# Shaping a minibinder against CHCHD7

The starting design is a 78-residue, three-helix minibinder set against coiled-coil-helix-coiled-coil-helix domain-containing protein 7 (CHCHD7).

Target sequence: MRCETHAANLIRLYVMFPSKKTTRMPMVTRRLRDPDINPCLSESDASTRCMDENNYDRESCSTYFLKYKNCRKFWNSIMIQRRQNGVKPSMPTAAERDEILGAMGKMPY

Starting binder: DDDDDDENSFKHLLILQIISNILTVLSLKRHHHHHHSHHVRRVIEFKLFMMEDLLEDLKEIDEELYREFREIVNELRQ

Folding the sequences together gives this model.
């Protein structure tokens, strides 16, 4: 049994999880590149670019990793608050995130 | 139906991110039959490093699914 088959089985177990309807699975990469789904796309890309440019020396890129981690932490906290308040979608879209950040006056990450 | 999508949006994002890293590591291991290449090892270690924060986030939400992904990551480290 191939390791790729194990990962694919876990994807099917969870992503095919909506038991009420047949669900078409989008490509994993395409969904992660969608800014309305992934709030930290830019920060993830910046971290990867830094590593590519610095021969994978992690210490050279530590500030990028910190920014990415803080980005995820911030938007997760916002999503939890929105879910608790019944706001939908719980993860803000790119336009909603621009409004939230603009109201703050400075970057929280 | 809409409630199901909202309830799972953060968890779905985490799962996609973890799966993407796992598939990348698997691809690197399959196309490089030995792990003595310094560059390939560095890329693999970076992907494993990035997954640790994601796995801790998943553990807080779904410990059972965390355990399944942790098993895969442990195998990748071997």
């Amino acid at each position: 049994m191939r390791c790729e088959t194990h990962a694919a089985n876990l994807i099917r177990l969870y992503v095919m999880f909506p038991s009420k309807k047949t669900t078409r699975m989008p490509m994993v990469t395409r969904r992660l590149r969608d800014p309305d789904i992934n709030p930290c796309l830019s920060e993830s890309d910046a971290s990867t670019r830094c590593m590519d440019e610095n021969n994978y020396d992690r210490e050279s890129c530590s500030t990028y990793f910190l920014k990415y981690k803080n980005c995820r932490k911030f938007w997760n906290s916002i999503m939890i608050q929105r879910r608790q308040n019944g706001v939908k979608p719980s993860m803000p879209t790119a336009a909603e995130r621009d409004e939230i950040l603009g109201a703050m006056g400075k970057m929280p990450y | 139906d809409d409630d199901d999508d909202d309830e799972n949006s953060f968890k779905h994002l985490l799962i996609l991110q973890i799966i993407s890293n796992i598939l990348t590591v698997l691809s690197l291991k399959r196309h490089h039959h030995h792990h003595h290449s310094h560059h390939v090892r560095r890329v693999i270690e970076f992907k494993l490093f990035m997954m640790e924060d994601l796995l801790e986030d998943l553990k807080e939400i779904d410990e059972e699914l965390y355990r399944e992904f942790r098993e895969i990551v442990n195998e990748l480290r071997q």

The binder's first helix runs from the target's K88 and P89, past M79 and L32, to Y14 and I11. Its second lies along target Y56, F65 and R72, and its third touches L10 and Y14. All structures and effects here come from a predictive model, and real binding may differ.

Each step edits the working design, the best binder so far, and its edits are kept only if computed binding goes up.

## The first helix's tip and the aromatic patch

Problem 1. The edits are D to S at position 1, which grazes target K20, and N to S at position 8, which has no steady contact. What do two serines do?

Solution. Computed binding is about the same. Neither serine holds a target contact, so these positions probably contribute little.

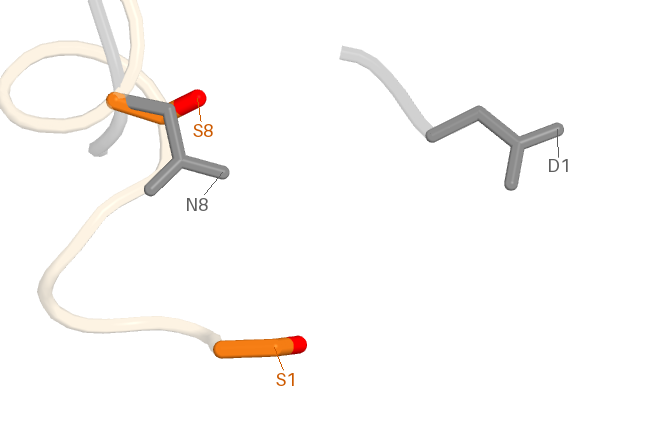
D to S at position 1 and N to S at position 8, with the old binder overlaid on the new pose, old side chains gray, new ones orange, and no target residue (otherwise blue) near enough to draw. These views use one predicted model apiece and draw its polar contacts as dashes; only those that persist from model to model count as bonds in the text.

Problem 2. E to D at position 7 shortens an acid that brushes target R83. F to L at position 46 replaces a ring lying against target M51, Y56 and F65. How does the pair fare?

Solution. The modelled interaction gets weaker. Binder D7 forms a salt bridge with target R83 and a hydrogen bond to S90, while the leucine keeps the ring's neighbours and adds R58. It may fit aromatic partners less well than a flat ring, though either edit could be responsible.

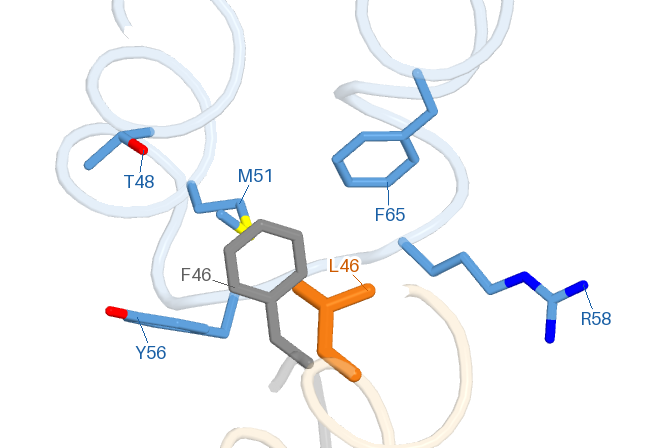
F to L at position 46, beside target M51, Y56, R58 and F65.

Problem 3. F to W at position 10 enlarges a ring resting on target N76 and M79, and F to M at position 46 alters the contact with M51, Y56 and F65. What follows?

Solution. This is a poorer predicted binder, and its pose shifts. The tryptophan reaches target P39 and M91 and hydrogen-bonds to N76, while the methionine adds R58. Extra bulk at 10 or the missing ring at 46 could outweigh those gains.

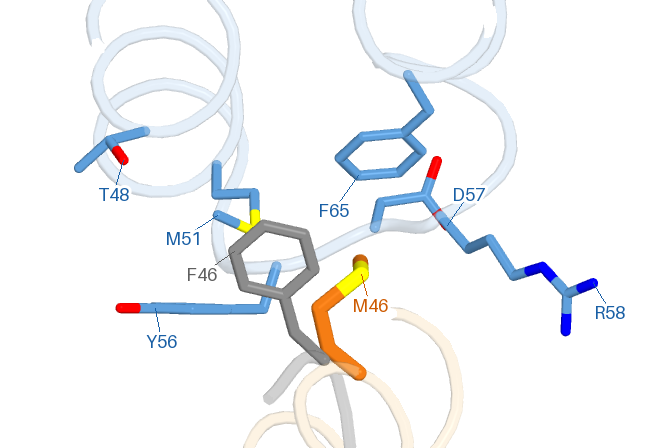
F to M at position 46, among target M51, Y56, R58 and F65.

Problem 4. L to E at position 16 puts an acid where leucine touches target V28, R31 and L32. F to H at position 46 offers M51, Y56 and F65 a more polar ring. Does computed binding move?

Solution. It hardly moves. Both residues keep their partners, and the glutamate forms a salt bridge with target R31. Histidine may be an adequate flat substitute, or the new bridge may offset its cost.

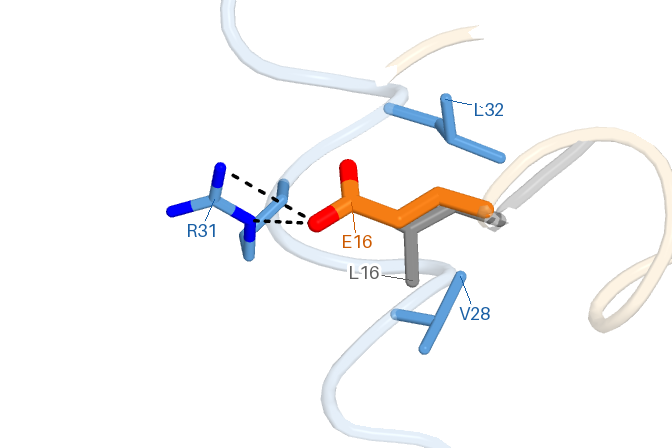
L to E at position 16, with target V28, R31 and L32.

Problem 5. D to V at position 6 replaces a residue that touches target P89 and makes a backbone hydrogen bond with S90. E to Q at position 68 neutralises one with no steady contact. What is the effect?

Solution. Expected affinity is essentially unchanged. The valine rests on target S90 without the hydrogen bond, and the glutamine meets L10. That bond seems dispensable, unless the new contacts compensate.

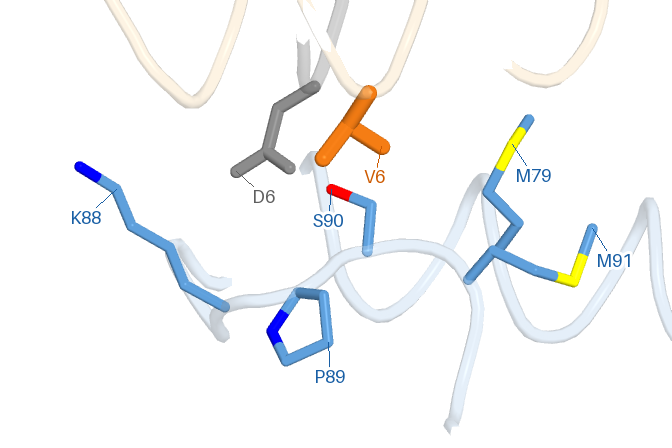
D to V at position 6, near target P89 and S90.

## Around target L32 and the second helix

Problem 6. The edits are S to N at position 20, which skims target V28 and L32, and I to K at position 61, which has no steady partner. How does the design respond?

Solution. The pair is expected to enhance affinity, and both edits enter the working design. The asparagine settles against target L32, the lysine just reaches N76, and binder R42 gains a hydrogen bond to target N55. Longer reach at 20 and a polar group at exposed position 61 could each help.

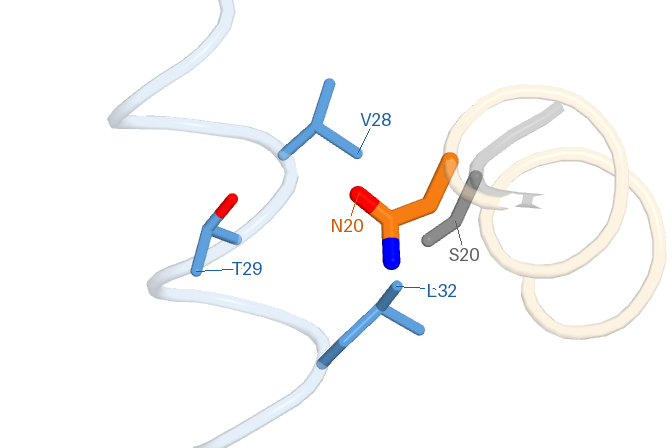
S to N at position 20, beside target V28, T29 and L32.

Problem 7. V to F at position 43 enlarges a contact with target Y56. F to M at position 46 replaces the ring now touching T48, M51, Y56 and F65. What comes of relocating the phenylalanine?

Solution. Computed binding goes down. The new ring touches only target Y56, the methionine loses T48 and F65, and binder R42 loses its bond to target N55. Every design lacking a ring at 46 has fared worse, which suggests the ring matters, although that edit never comes alone.

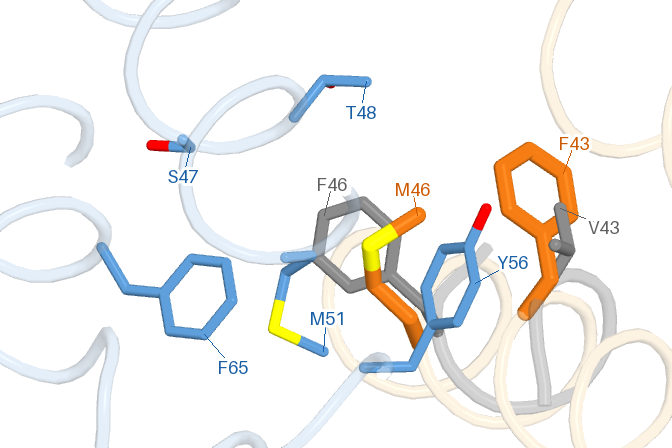
V to F at position 43 and F to M at position 46, near target T48, M51, Y56 and F65.

Problem 8. L to K at position 54 places a positive charge where leucine lies against target R72. L to F at position 65 enlarges a residue that grazes L10. What is the net result?

Solution. The modelled interaction holds level. The lysine leaves target R72, perhaps avoiding its like charge, and hydrogen-bonds to Y68, while the phenylalanine meets Y14. Binder L16 loses target L32, so gains and losses may cancel.

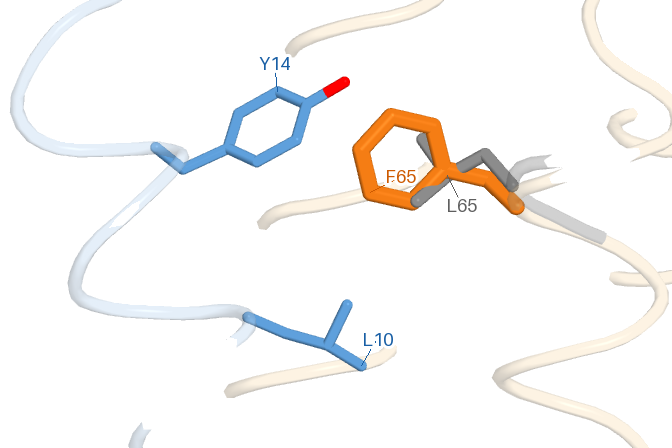
L to F at position 65, with target L10 and Y14.

Problem 9. L to M at position 16 changes the contact with target V28, R31 and L32. Q to L at position 17 replaces an amide that only brushes L32, N38 and Y68. How do these neighbours fare?

Solution. The result is expected to be a stronger binder and becomes the working design. The methionine keeps its partners and extends to target Y14, the leucine sits against L32, and binder N20 gains a hydrogen bond to target T29. Fuller coverage of this largely nonpolar surface is a likely reason, though neither edit is tested alone.

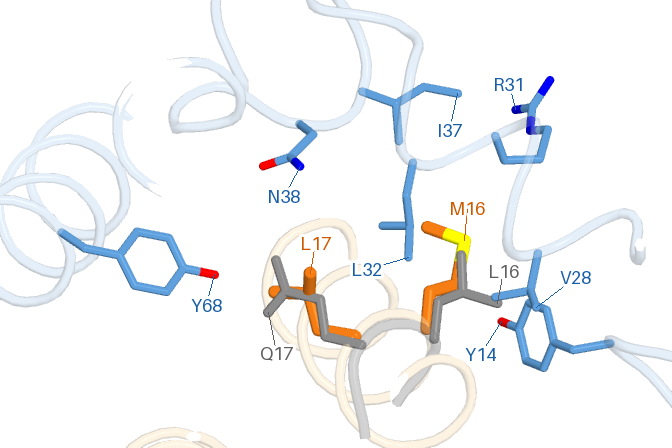
L to M at position 16 and Q to L at position 17, with target Y14, V28, R31 and L32.

## Target Y56 and the L10 to Y14 surface

Problem 10. I to V at position 15 trims a side chain touching target L10, and V to M at position 43 lengthens one touching Y56. What happens?

Solution. Predicted affinity stays similar, although the pose shifts. The valine has no steady contact, and the methionine still meets target Y56. The contact from 15 appears expendable.

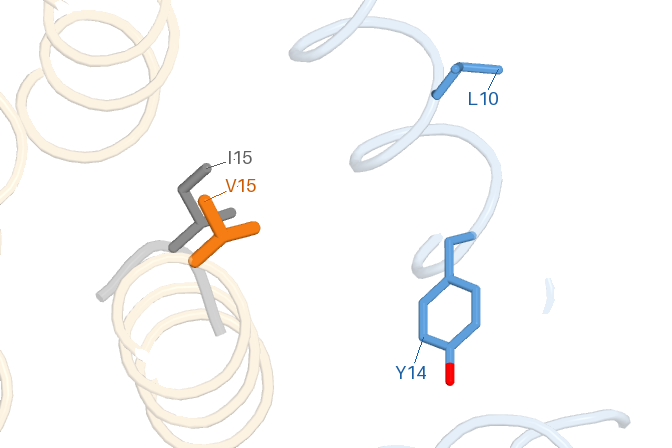
I to V at position 15, near target L10 and Y14.

Problem 11. V to M at position 43, against target Y56, now accompanies D to E at position 2, which has no steady partner. Does this pairing matter?

Solution. Computed binding barely changes. The glutamate stays free and the methionine keeps target Y56, suggesting that extra length at 43 finds nothing more to cover.

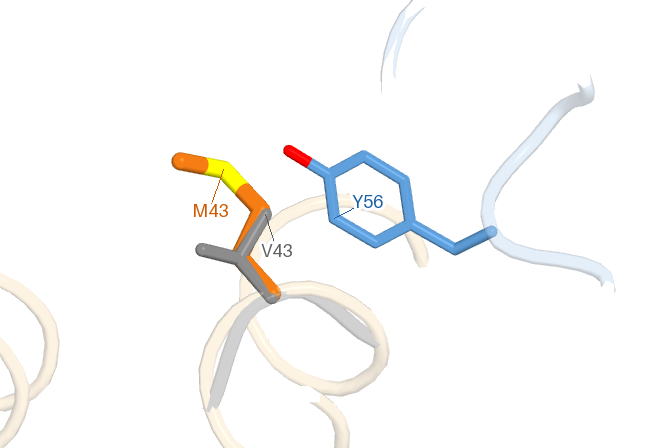
V to M at position 43, against target Y56.

Problem 12. V to A at position 25, which lacks a steady target contact, joins V to M at position 43, beside target Y56. What does the combination do?

Solution. It is a comparable predicted binder. The alanine makes no steady contact, and the methionine again touches only target Y56. Position 43 seems to accept either nonpolar side chain.

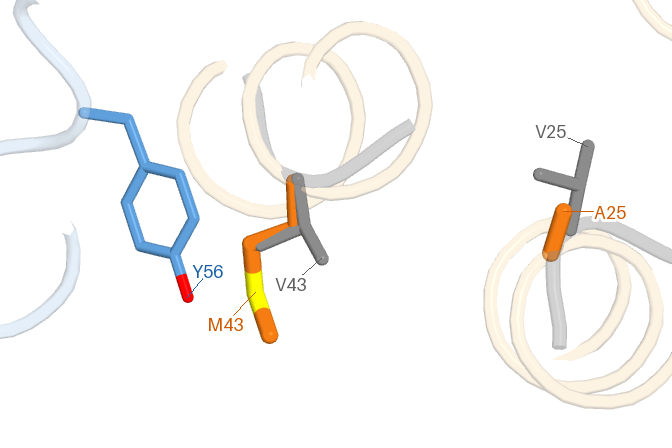
V to M at position 43 and V to A at position 25, with target Y56.

Problem 13. E to P at position 7 replaces a residue that lies against target R83 and shares a backbone hydrogen bond with it. I to V at position 19 shortens one touching L10, I11 and Y14. What is the outcome?

Solution. The modelled interaction is about as strong, in a shifted pose. The proline only grazes target R31, and the valine keeps just I11. A new salt bridge from binder D3 to target R83 may help compensate.

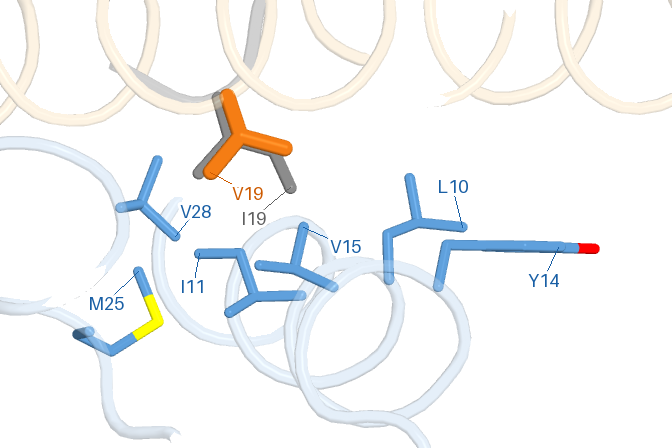
I to V at position 19, near target L10, I11 and Y14.

Problem 14. I to V at position 15 and I to V at position 19 trim both isoleucines touching target L10, the second of which also meets I11 and Y14. How does affinity respond?

Solution. Little change is expected. Binder V15 has no steady partner and V19 retains only target I11, but binder L65 and E68 pick up target Y14 and L10, respectively. The third helix may cover what the first gives up.

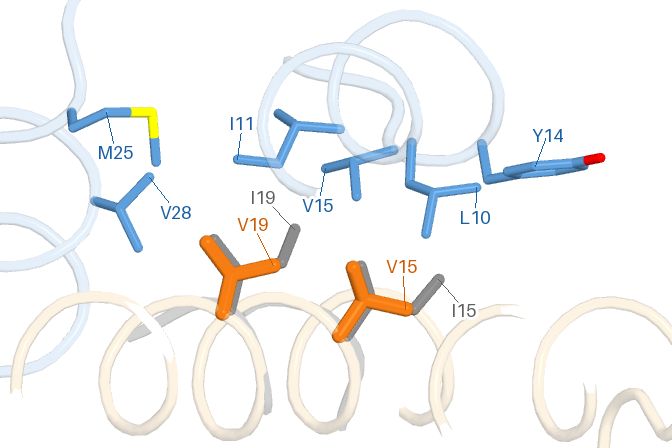
I to V at positions 15 and 19, facing target L10, I11 and Y14.

Problem 15. On the third helix, L to F at position 65 alters a contact with target H6, A7 and L10, and F to Y at position 69 alters one with A7 and I11. What do the larger side chains do?

Solution. Computed binding stays roughly where it was. The pose shifts, and neither ring holds a steady target contact. The contacts do not explain why these losses cost so little.

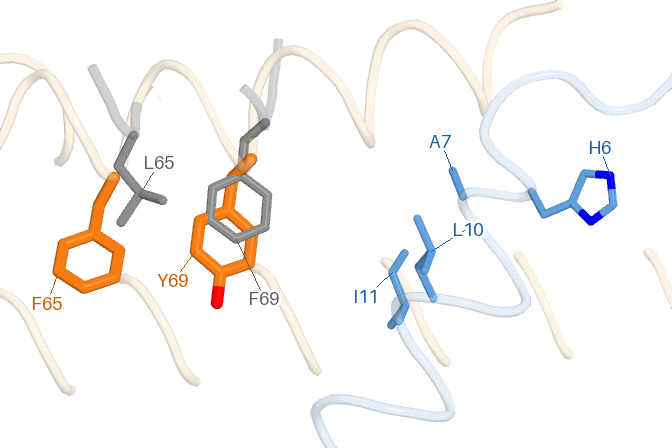
L to F at position 65 and F to Y at position 69, with target H6, A7, L10 and I11.

## The target's N38 loop and its surroundings

Problem 16. L to R at position 13 replaces a leucine lying against target N38 and P39. D to L at position 57 replaces an acid in a salt bridge with target R72. What does exchanging charged and nonpolar character do?

Solution. The pair is expected to reduce affinity sharply, and the model can no longer place the binder with confidence. Arginine may be too large and polar for the loop contact, and leucine cannot balance target R72's charge. Either or both could be the cause.

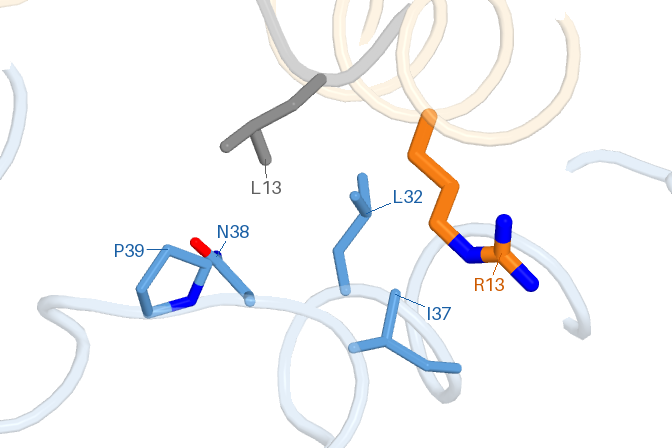
L to R at position 13, near target L32, I37, N38 and P39.

Problem 17. D to N at position 3 neutralises the salt-bridge partner of target K88, and L to V at position 17 shortens a contact with L32. How does this compare?

Solution. Predicted affinity is much the same. The asparagine has no steady contact, while the valine still reaches target L32. The bridge is probably exposed to water, where such pairs often contribute little.

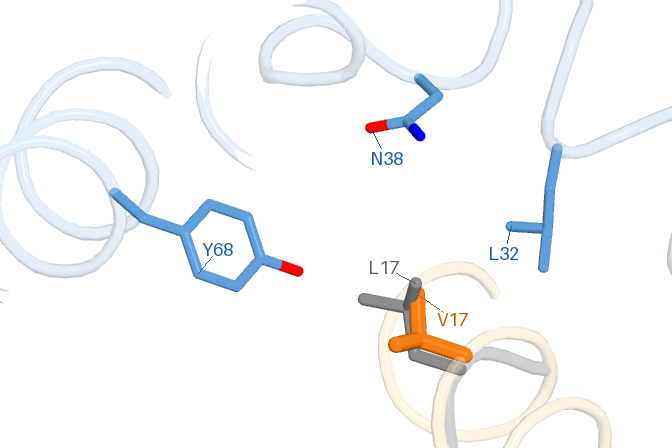
L to V at position 17, with target L32, N38 and Y68.

Problem 18. The edits are H to L at position 12, which has no steady partner, and I to F at position 15, which touches target L10. What does added nonpolar surface do?

Solution. The modelled interaction is neither clearly stronger nor weaker. The pose shifts, the leucine brushes target R31, and the phenylalanine meets Y14, which binder M16 loses. The ring seems to exchange one contact for another.

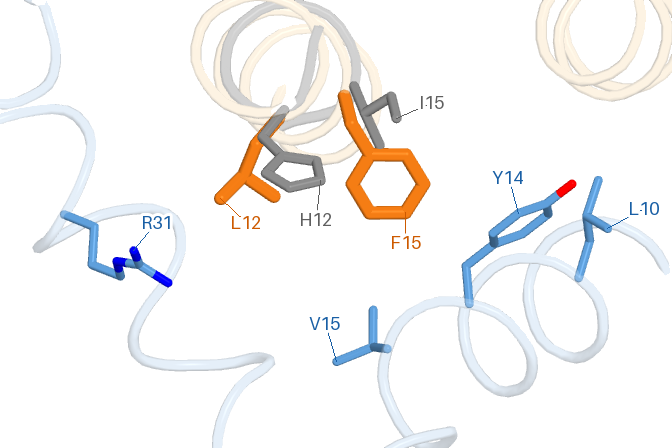
H to L at position 12 and I to F at position 15, near target L10, Y14 and R31.

## What the target wants from a binder

The best design comes from step 9 and is a better predicted binder than the start, with a confidently modelled interface. It carries L to M at position 16, Q to L at position 17, S to N at position 20 and I to K at position 61.

Final binder: DDDDDDENSFKHLLIMLIINNILTVLSLKRHHHHHHSHHVRRVIEFKLFMMEDLLEDLKEKDEELYREFREIVNELRQ

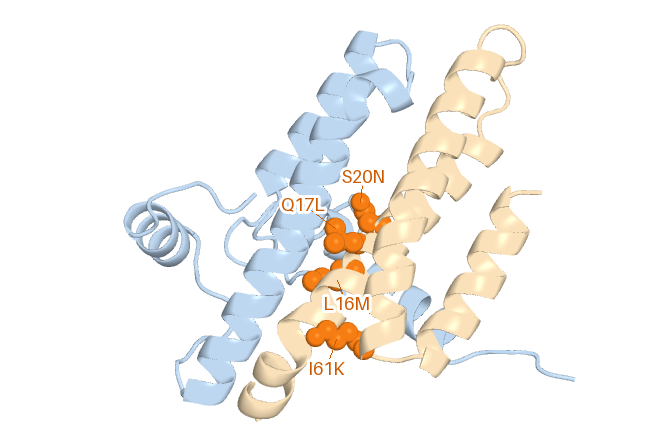
The final complex, with the target pale blue, the binder pale orange, and side chains that differ from the start as orange spheres.

On the first helix, the predictions favor nonpolar side chains at binder positions 16 and 17 around target V28 and L32, with asparagine at 20 beside T29. They also favor keeping binder F10 against target M79, and binder L13 against target N38 and P39.

On the second helix, they favor a flat ring at 46 among target M51, Y56 and F65, an acid at 57 facing R72, and lysine at 61 near N76. Because the edits come in pairs, each preference is an inference.

The binder's acidic tip, the exact side-chain size at 15, 19 and 43, and the third helix's contacts appear more forgiving. The predictions discourage leucine or methionine at 46 and, most strongly, arginine at 13 combined with loss of the acid at 57.